The binder covers a patch of the antitoxin SocA-like Panacea domain-containing protein from Pseudomonadota that is built mainly from a helix and neighbouring loops. The helix presents a proline, two tyrosines and a lysine, one loop adds tryptophan and phenylalanine, and another carries an aspartate among threonines and aliphatic side chains.

Target sequence: MAYSAVSVANSIIKLANEKGVNDLTPMKLQKLMYFTQFFYLKNFHELLINDNFVRWKFGPVIPSIYYQLKVYGANRINSYIRQLSPNNEAIVYMMADDDYRGRAVLNKVFEKLGSLNAIQLSALTHRENSSWSKNKTLDTVITVQEMENSEI

The binder is a 121-residue nanobody, which starts as: QVQLVETGGGLVQPGGSLRLSCTASGFTLSSYGMHWVRQAPGKGLEWLSGILYIDGYTFYADSVKGRFTISRDNAKNTLYLQMNSLQPDDTAVYFCAKPGQYSPDDDKEYWGQGTQVTVSS

Here is the predicted structure of the unmutated complex.
């Protein structure tokens, strides 16, 4: 039951608005997506997001989301990502309303980490024993096994 | 001096195929992760595919998985996108890109000029 990266990204944008988190930049969004995937995997041994995280200089990144959000630069994200449906309608895809496990993890991530800025979140992903730190070579995939064997 | 040049676009009928090329000069293409991205008229950027430099791992957006194949030829310093089963909603300008990695100073972002692909009967 893995979601597209866009579905989870939009769910994070929605939750940030509801919680009054006003500094959701593209880089902060990427880190919150990573922590949501990480903690979902640790709790349920399943992936929430079906896209790969790649080791970039400032932590884990999903490249498709990087390009989708280029228009914002380093500024606050102020709208949802729209995708075309098979019927050529612009749709905002989100996580299912009744995904209680995924939504519980997302809410917990916001509770613990939502007040941190992008630089603080990046620093967390670089900690010793993090999945990002398991390989010092940039532009490599952060594997499921690495996340399972890591503390953050 | 750094340049990415896309070629191979054009007009094709639905169900057809095209192969796009992206030739790099001024840097070694295989030393970086490289991506194909498209922009349909009046739309935002859509990431399509990437190839990682270390192990050549390839990955794809769901919208093109199974139809498009990214590859590179290191000797020619060229990135490719083989596009099969093209449909009208694949109509866009196609770019190859090296991402900036959210770093304004250390990791320069490079883009080609783009090549137009039009799928129409």
């Amino acid at each position: 039951m893995a979601y597209s990266a866009v579905s989870v990204a939009n769910s994070i944008i929605k939750l940030a608005n509801e919680k009054g988190v006003n500094d959701l930049t593209p880089m902060k969004l990427q880190k919150l997506m990573y922590f949501t995937q990480f903690f979902y995997l640790k709790n349920f041994h399943e992936l929430l997001i079906n896209d790969n995280f790649v080791r970039w200089k400032f932590g884990p990144v999903i490249p498709s989301i990087y390009y989708q959000l280029k228009v914002y630069g380093a500024n606050r994200i102020n709208s949802y990502i729209r995708q075309l449906s098979p019927n050529n309608e612009a749709i905002v895809y989100m996580m299912a309303d009744d995904d209680y496990r995924g939504r519980a993890v997302l809410n917990k991530v916001f509770e613990k980490l939502g007040s941190l800025n992008a630089i603080q979140l990046s620093a967390l992903t670089h900690r010793e024993n993090s999945s990002w730190s398991k390989n010092k070579t940039l532009d490599t995939v952060i594997t499921v096994q690495e996340m399972e064997n890591s503390e953050i | 001096q750094v340049q990415l040049v896309e070629t191979g676009g054009g007009l094709v009928q639905p169900g057809g195929s095209l192969r796009l090329s992206c030739t790099a000069s001024g840097f070694t293409l295989s030393s970086y992760g490289m991506h194909w991205v498209r922009q349909a008229p009046g739309k935002g950027l859509e990431w399509l595919s990437g190839i990682l430099y270390i192990d050549g791992y390839t990955f794809y957006a769901d919208s093109v998985k199974g139809r498009f194949t990214i590859s590179r030829d290191n000797a020619k310093n060229t990135l490719y996108l083989q596009m099969n089963s093209l449909q009208p909603d694949d109509t866009a300008v196609y770019f190859c890109a090296k991402p900036g990695q959210y770093s304004p100073d250390d990791d320069k972002e490079y883009w080609g000029q783009g090549t137009q692909v039009t799928v129409s009967s």

Residues are numbered sequentially along each chain, not by an antibody scheme. All structures and effects on binding here are a prediction model's estimates, presumably sensible but never measured. The starting design is the current lead until a variant outranks it.

## Trial 1: Asp106Thr

In this model, Asp106Thr appears to leave the binder far worse at binding the target. In the current lead, Asp106 of CDR3 lies against target Lys57 and forms a salt bridge with it. Threonine has no charge to pair with lysine, which may explain the drop, although the variant cannot be placed reliably on the target. The swap is dropped.

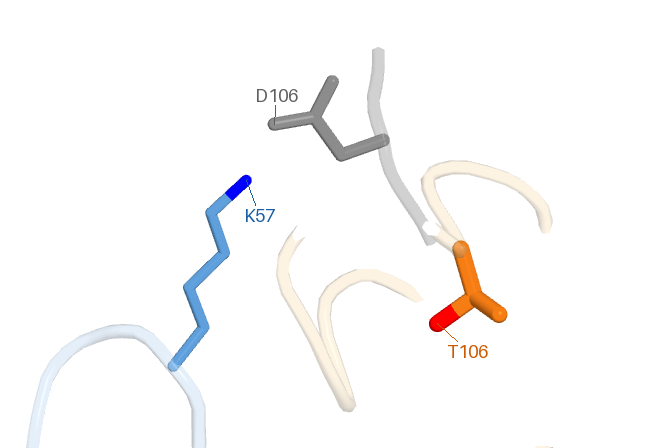
Asp106Thr is laid onto the earlier pose beside target Lys57, with the old side chain gray, the new one orange and the target blue. In every panel, a dashed line is a polar contact in that particular model; the discussion ignores those that don't recur across predictions.

## Trial 2: Gly33Pro

Gly33Pro probably impairs binding severely, according to the prediction. Gly33 in CDR1 hydrogen-bonds through its backbone to target Asp139. Proline lacks an amide hydrogen and restricts the backbone, so it plausibly breaks that bond. No dependable pose emerges, and glycine stays.

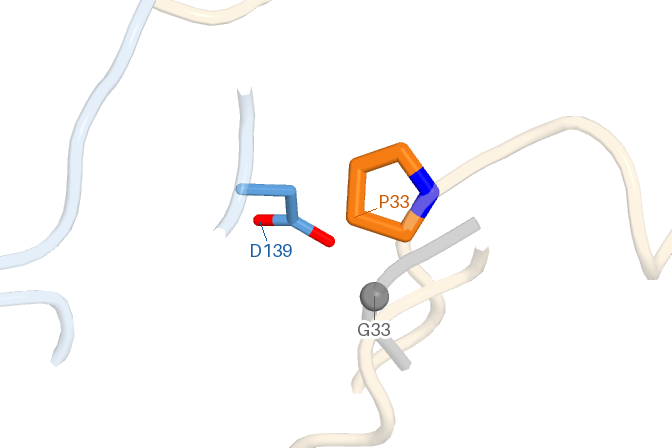
Gly33Pro is shown with target Asp139.

## Trial 3: Pro99Val

The Pro99Val mutant is expected to bind the target far less avidly than the current lead. Pro99 in CDR3 rests against the aromatic rings of target Trp56 and Tyr66. Valine is also nonpolar, so the loss suggests that proline's shape or rigidity matters here. The variant's own contacts are uncertain, and proline is kept.

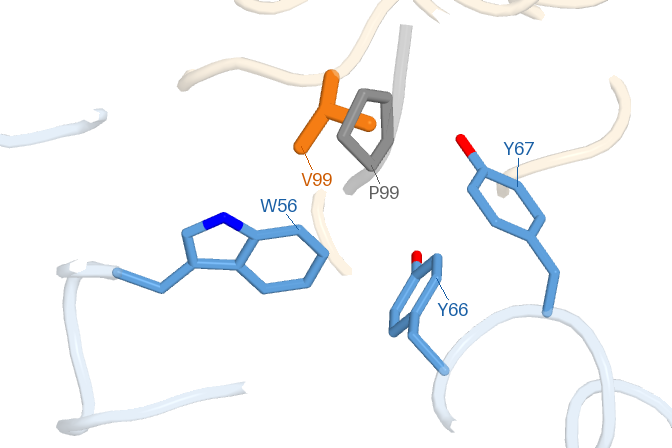
Pro99Val is overlaid on the earlier pose near target Trp56, Tyr66 and Tyr67.

## Trial 4: Phe59Tyr

As modelled, Phe59Tyr appears to make the nanobody a much poorer binder. Phe59 in CDR2 touches target Val54 and Pro63, both nonpolar. Tyrosine adds only a hydroxyl, which may lack room or a polar partner there, but no trustworthy pose is available to check this. Phenylalanine remains.

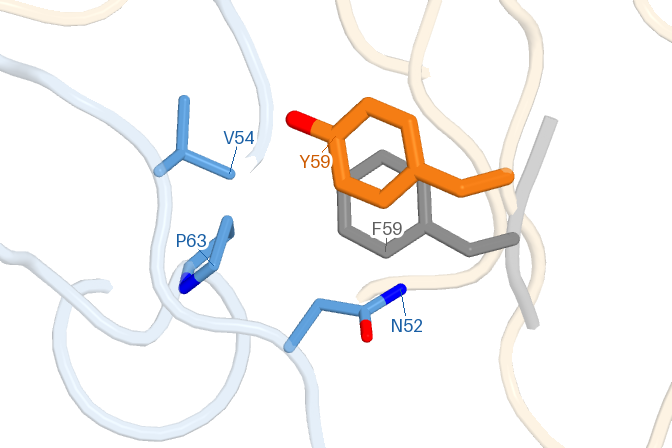
Phe59Tyr appears with target Asn52, Val54 and Pro63.

## Trial 5: Gln101Met and Tyr102Leu

Together, Gln101Met and Tyr102Leu probably impair binding, and the predicted loss is large. In CDR3, Gln101 leans on target Trp56 and hydrogen-bonds to the backbone of target Lys57. Binder Tyr102 reaches target Pro26, Met27, Gln30, Trp56, Val61 and Tyr66, with a hydrogen bond to Gln30. Neither new side chain offers the same polar group, but the variant has no reliable placement and the blame cannot be divided. Both swaps are discarded.

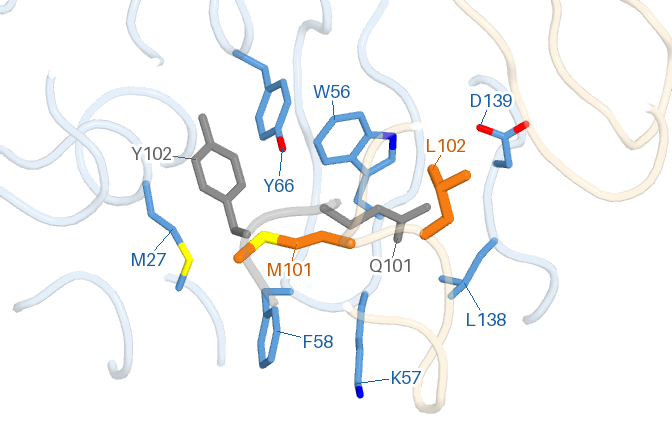
Gln101Met and Tyr102Leu are laid onto the earlier pose among target residues including Met27, Trp56, Lys57 and Tyr66.

## Trial 6: Leu52His and Gln101Tyr

The mutant with Leu52His and Gln101Tyr should, by prediction, bind far less avidly than the current lead. Leu52 in CDR2 fits against target Val54, Asp139 and Thr140, where histidine would be flatter and more polar. Tyrosine at binder position 101 would put a bulky ring beside target Trp56. Either could disturb the fit, and the pose is too uncertain to say which. Neither is kept.

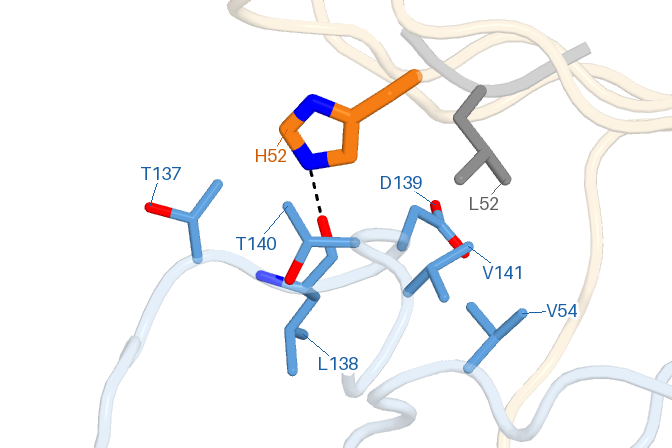
Leu52His is shown with target Val54 and the stretch from Thr137 to Val141.

## Trial 7: Ala97Val and Ser103Ile

In this model, Ala97Val with Ser103Ile appears to leave the binder far worse at binding. Both original CDR3 residues are small and meet aromatic rings, Ala97 at target Tyr67 and Ser103 at target Phe58. Larger, branched side chains may crowd those rings, though no credible complex shows it. The current lead is unchanged.

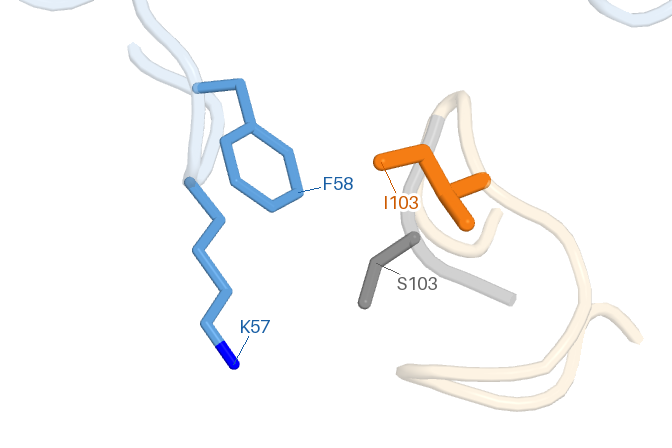
Ser103Ile is drawn beside target Lys57 and Phe58.

## Trial 8: Leu52His and Ile54Leu

Leu52His with Ile54Leu probably weakens binding greatly, as computed. Both CDR2 positions meet the same target loop, binder Leu52 at Asp139 and Thr140 and binder Ile54 at Thr137. The new contacts are unresolved. Leu52His has now appeared in two poor variants, which casts suspicion on it without isolating it. The pair is set aside.

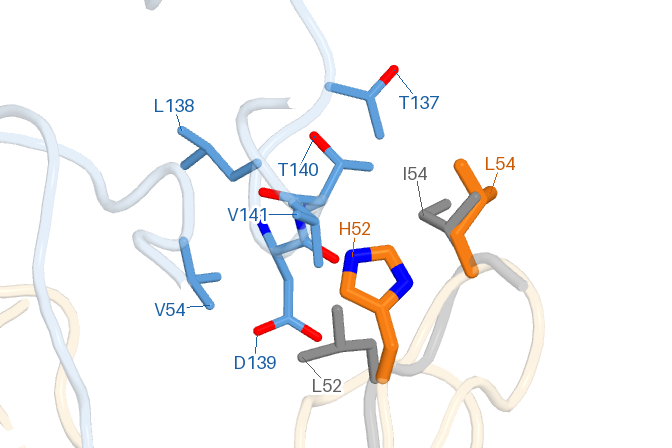
Leu52His and Ile54Leu are overlaid on the earlier pose with target Val54 and Thr137 through Val141.

## Trial 9: Ile54Leu and Tyr102Glu

The mutant with Ile54Leu and Tyr102Glu is predicted to bind less avidly than the current lead. Leucine reshapes the side chain next to target Thr137, while glutamate brings a charge to a position that faces target Trp56, Val61 and Tyr66. Burying that charge could be costly, but with two swaps and no settled pose this is only an inference. Neither goes forward.

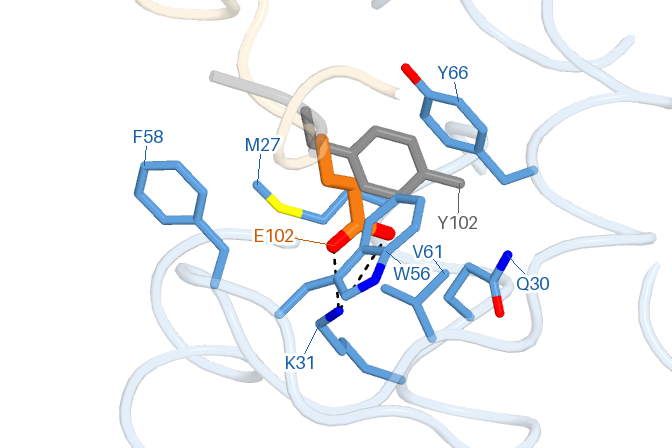
Tyr102Glu appears among target residues including Gln30, Lys31, Trp56, Val61 and Tyr66.

## Trial 10: Gln101Leu and Glu109Thr

As modelled, Gln101Leu with Glu109Thr appears to leave binding much weaker. Glu109 in CDR3 ties into the target helix through a hydrogen bond to Tyr66 and a salt bridge to Lys70. Threonine is shorter and neutral, and leucine cannot reproduce glutamine's side-chain bond to the backbone of target Lys57. Lost polar contacts are a plausible cause, though the variant cannot be positioned with confidence. The starting design remains the current lead.

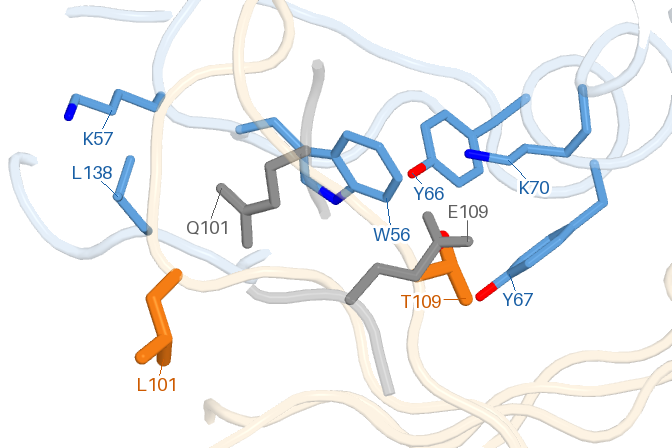
Gln101Leu and Glu109Thr are laid onto the earlier pose with target residues including Trp56, Lys57, Tyr66 and Lys70.

## Trial 11: Tyr102Asn

Tyr102Asn probably improves binding, the prediction indicates. Asparagine gives up most of tyrosine's reach, including the bond to target Gln30, and touches just target Trp56 and Asp139. Next door, binder Gln101 gains contact with target Phe58 and now bonds to the backbone of target Lys57 through its own backbone instead of its side chain. Binder Gly100 loses its hydrogen bond to target Tyr66, and binder Tyr53 its packing against target Asp139.

The smaller residue may let CDR3 settle more comfortably along the target loop, although the contacts alone do not clearly explain the gain. This variant becomes the current lead.

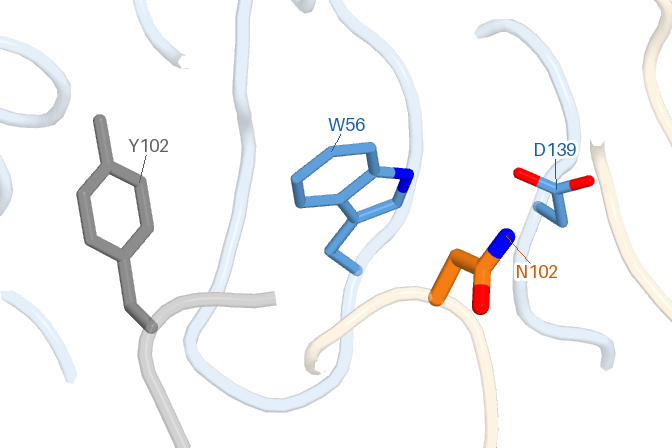
Tyr102Asn is shown with target Trp56 and Asp139, the old binder laid onto the new pose.

## Trial 12: Asn102Gln

The Asn102Gln mutant is expected to bind less avidly than the current lead. Longer by one methylene, glutamine hydrogen-bonds to target Lys31 and touches target Trp56, Val61 and Tyr66. The contacts that binder Tyr53 and Gly100 lost in trial 11 return. Meanwhile, binder Gln101 loses its backbone pairing with target Lys57 and its contact with target Phe58, and binder Ile54 leaves target Thr140.

The pattern resembles the one with tyrosine, suggesting that reaching toward target Val61 and Tyr66 costs a better arrangement nearby. Asn102 stays.

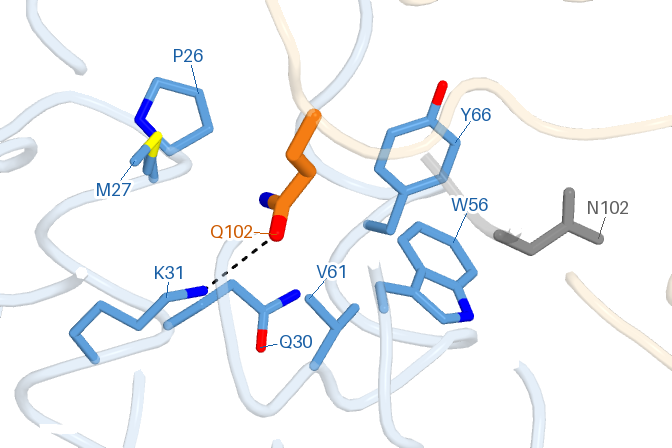
Asn102Gln is shown among target residues including Lys31, Trp56, Val61 and Tyr66, the old binder laid onto the new pose.

## Trial 13: Tyr53Ser and Ile54Gly

In this model, Tyr53Ser with Ile54Gly appears to leave the binder far better at binding the target. In CDR2, Ser53 keeps the backbone hydrogen bond to target Asp139 and adds one from its hydroxyl. Binder Gly54 trades isoleucine's contacts with target Thr137 and Thr140 for a backbone-to-backbone bond with Asp139. Binder Asp55 now meets target Thr140 and bonds to the backbone of target Val141.

Less bulk and a more flexible backbone seem to let the two loops fit closely, though neither swap can be credited separately. Both join Asn102 in the current lead.

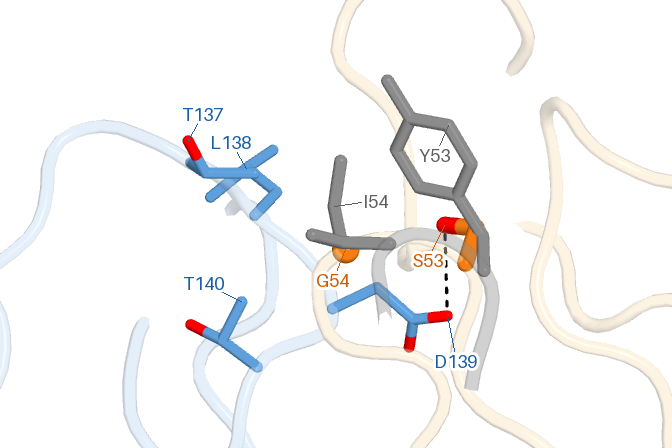
Tyr53Ser and Ile54Gly are drawn with target Thr137, Leu138, Asp139 and Thr140.

## Trial 14: Tyr57Lys and Phe59Tyr

Tyr57Lys with Phe59Tyr probably impairs binding, by a wide computed margin. Tyr57 in CDR2 hydrogen-bonds to target Asn52 and lies against target Val141, whereas lysine finds no lasting partner. Binder Tyr59 keeps the contact with target Val54 and adds target Pro63. Despite some new contacts elsewhere, binder Ser53 and Gly54 lose their backbone bonds to target Asp139, and binder Asp55 leaves target Thr140.

That loosening of CDR2 may account for the drop. Phe59Tyr fares badly alone in trial 4, so the lysine need not be the cause. Neither swap is retained.

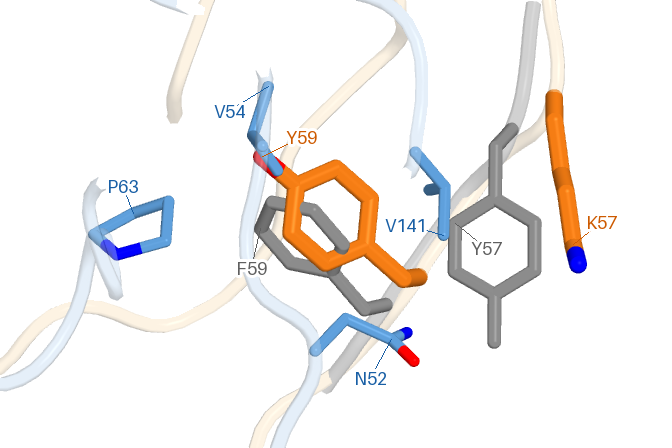
Tyr57Lys and Phe59Tyr appear with target Asn52, Val54, Pro63 and Val141.

## Trial 15: Tyr57Val

The Tyr57Val mutant should, by prediction, bind about as well as the current lead does. Valine preserves the contact with target Val141 and loses the hydrogen bond to target Asn52. That bond therefore looks dispensable, with a nonpolar contact apparently sufficient. The current lead keeps Tyr57.

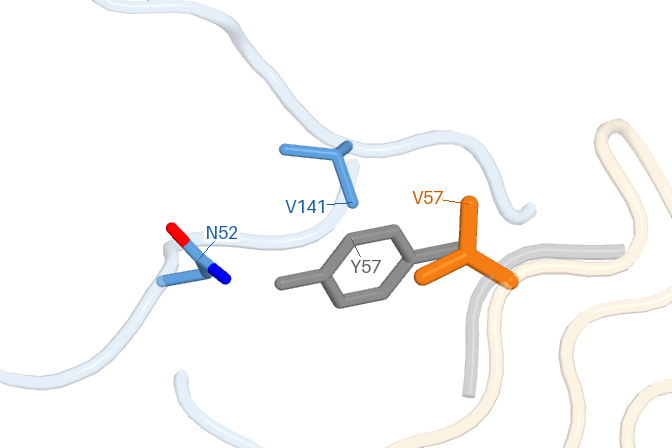
Tyr57Val is shown with target Asn52 and Val141.

## The best design and what the target favors

The best design is the trial 13 variant, carrying Tyr53Ser, Ile54Gly and Tyr102Asn. It is predicted to bind far better than the start, and its interface is modelled with confidence.

Final sequence: QVQLVETGGGLVQPGGSLRLSCTASGFTLSSYGMHWVRQAPGKGLEWLSGILSGDGYTFYADSVKGRFTISRDNAKNTLYLQMNSLQPDDTAVYFCAKPGQNSPDDDKEYWGQGTQVTVSS

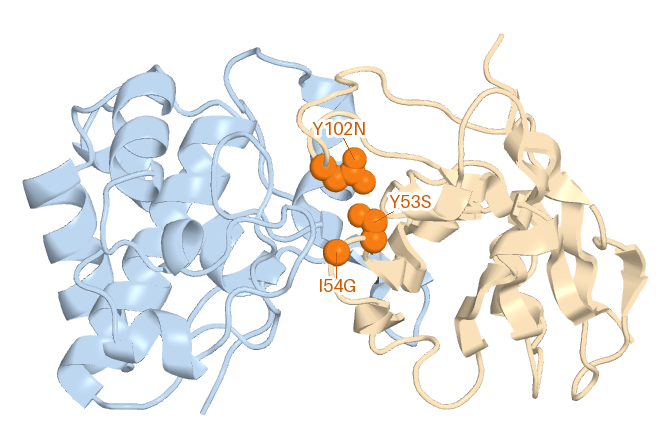
The whole final complex shows the target in pale blue and the binder in pale orange, with side chains that differ from the start as orange spheres.

At the target loop around Asp139, the predictions favor small binder residues and close hydrogen bonding: glycine at 33, and serine at 53 together with glycine at 54, supported by Asp55. Against target Val54 they favor keeping the nonpolar binder residues Leu52 and Phe59, while binder position 57 accepts tyrosine or valine beside target Val141.

Around target Trp56, the preferred binder residues are Pro99, Gln101 and a short, neutral asparagine at 102, which outranks tyrosine and glutamine despite touching less of the target. On the target helix, binder Glu109 pairs with Tyr66 and Lys70. Binder His35, Val37, Trp47, Ala97 and Trp111 surround target Tyr67, though none is tested alone.

The predictions argue against proline at binder position 33, valine at 99 and tyrosine at 59. They also disfavor threonine at 106 in the starting design, although Asp106 is not among the final contacts. Histidine at 52, lysine at 57, larger residues at 97 and 103, leucine or glutamate at 102, and replacements for Gln101 or Glu109 warrant more tentative caution, since each appears only alongside another swap.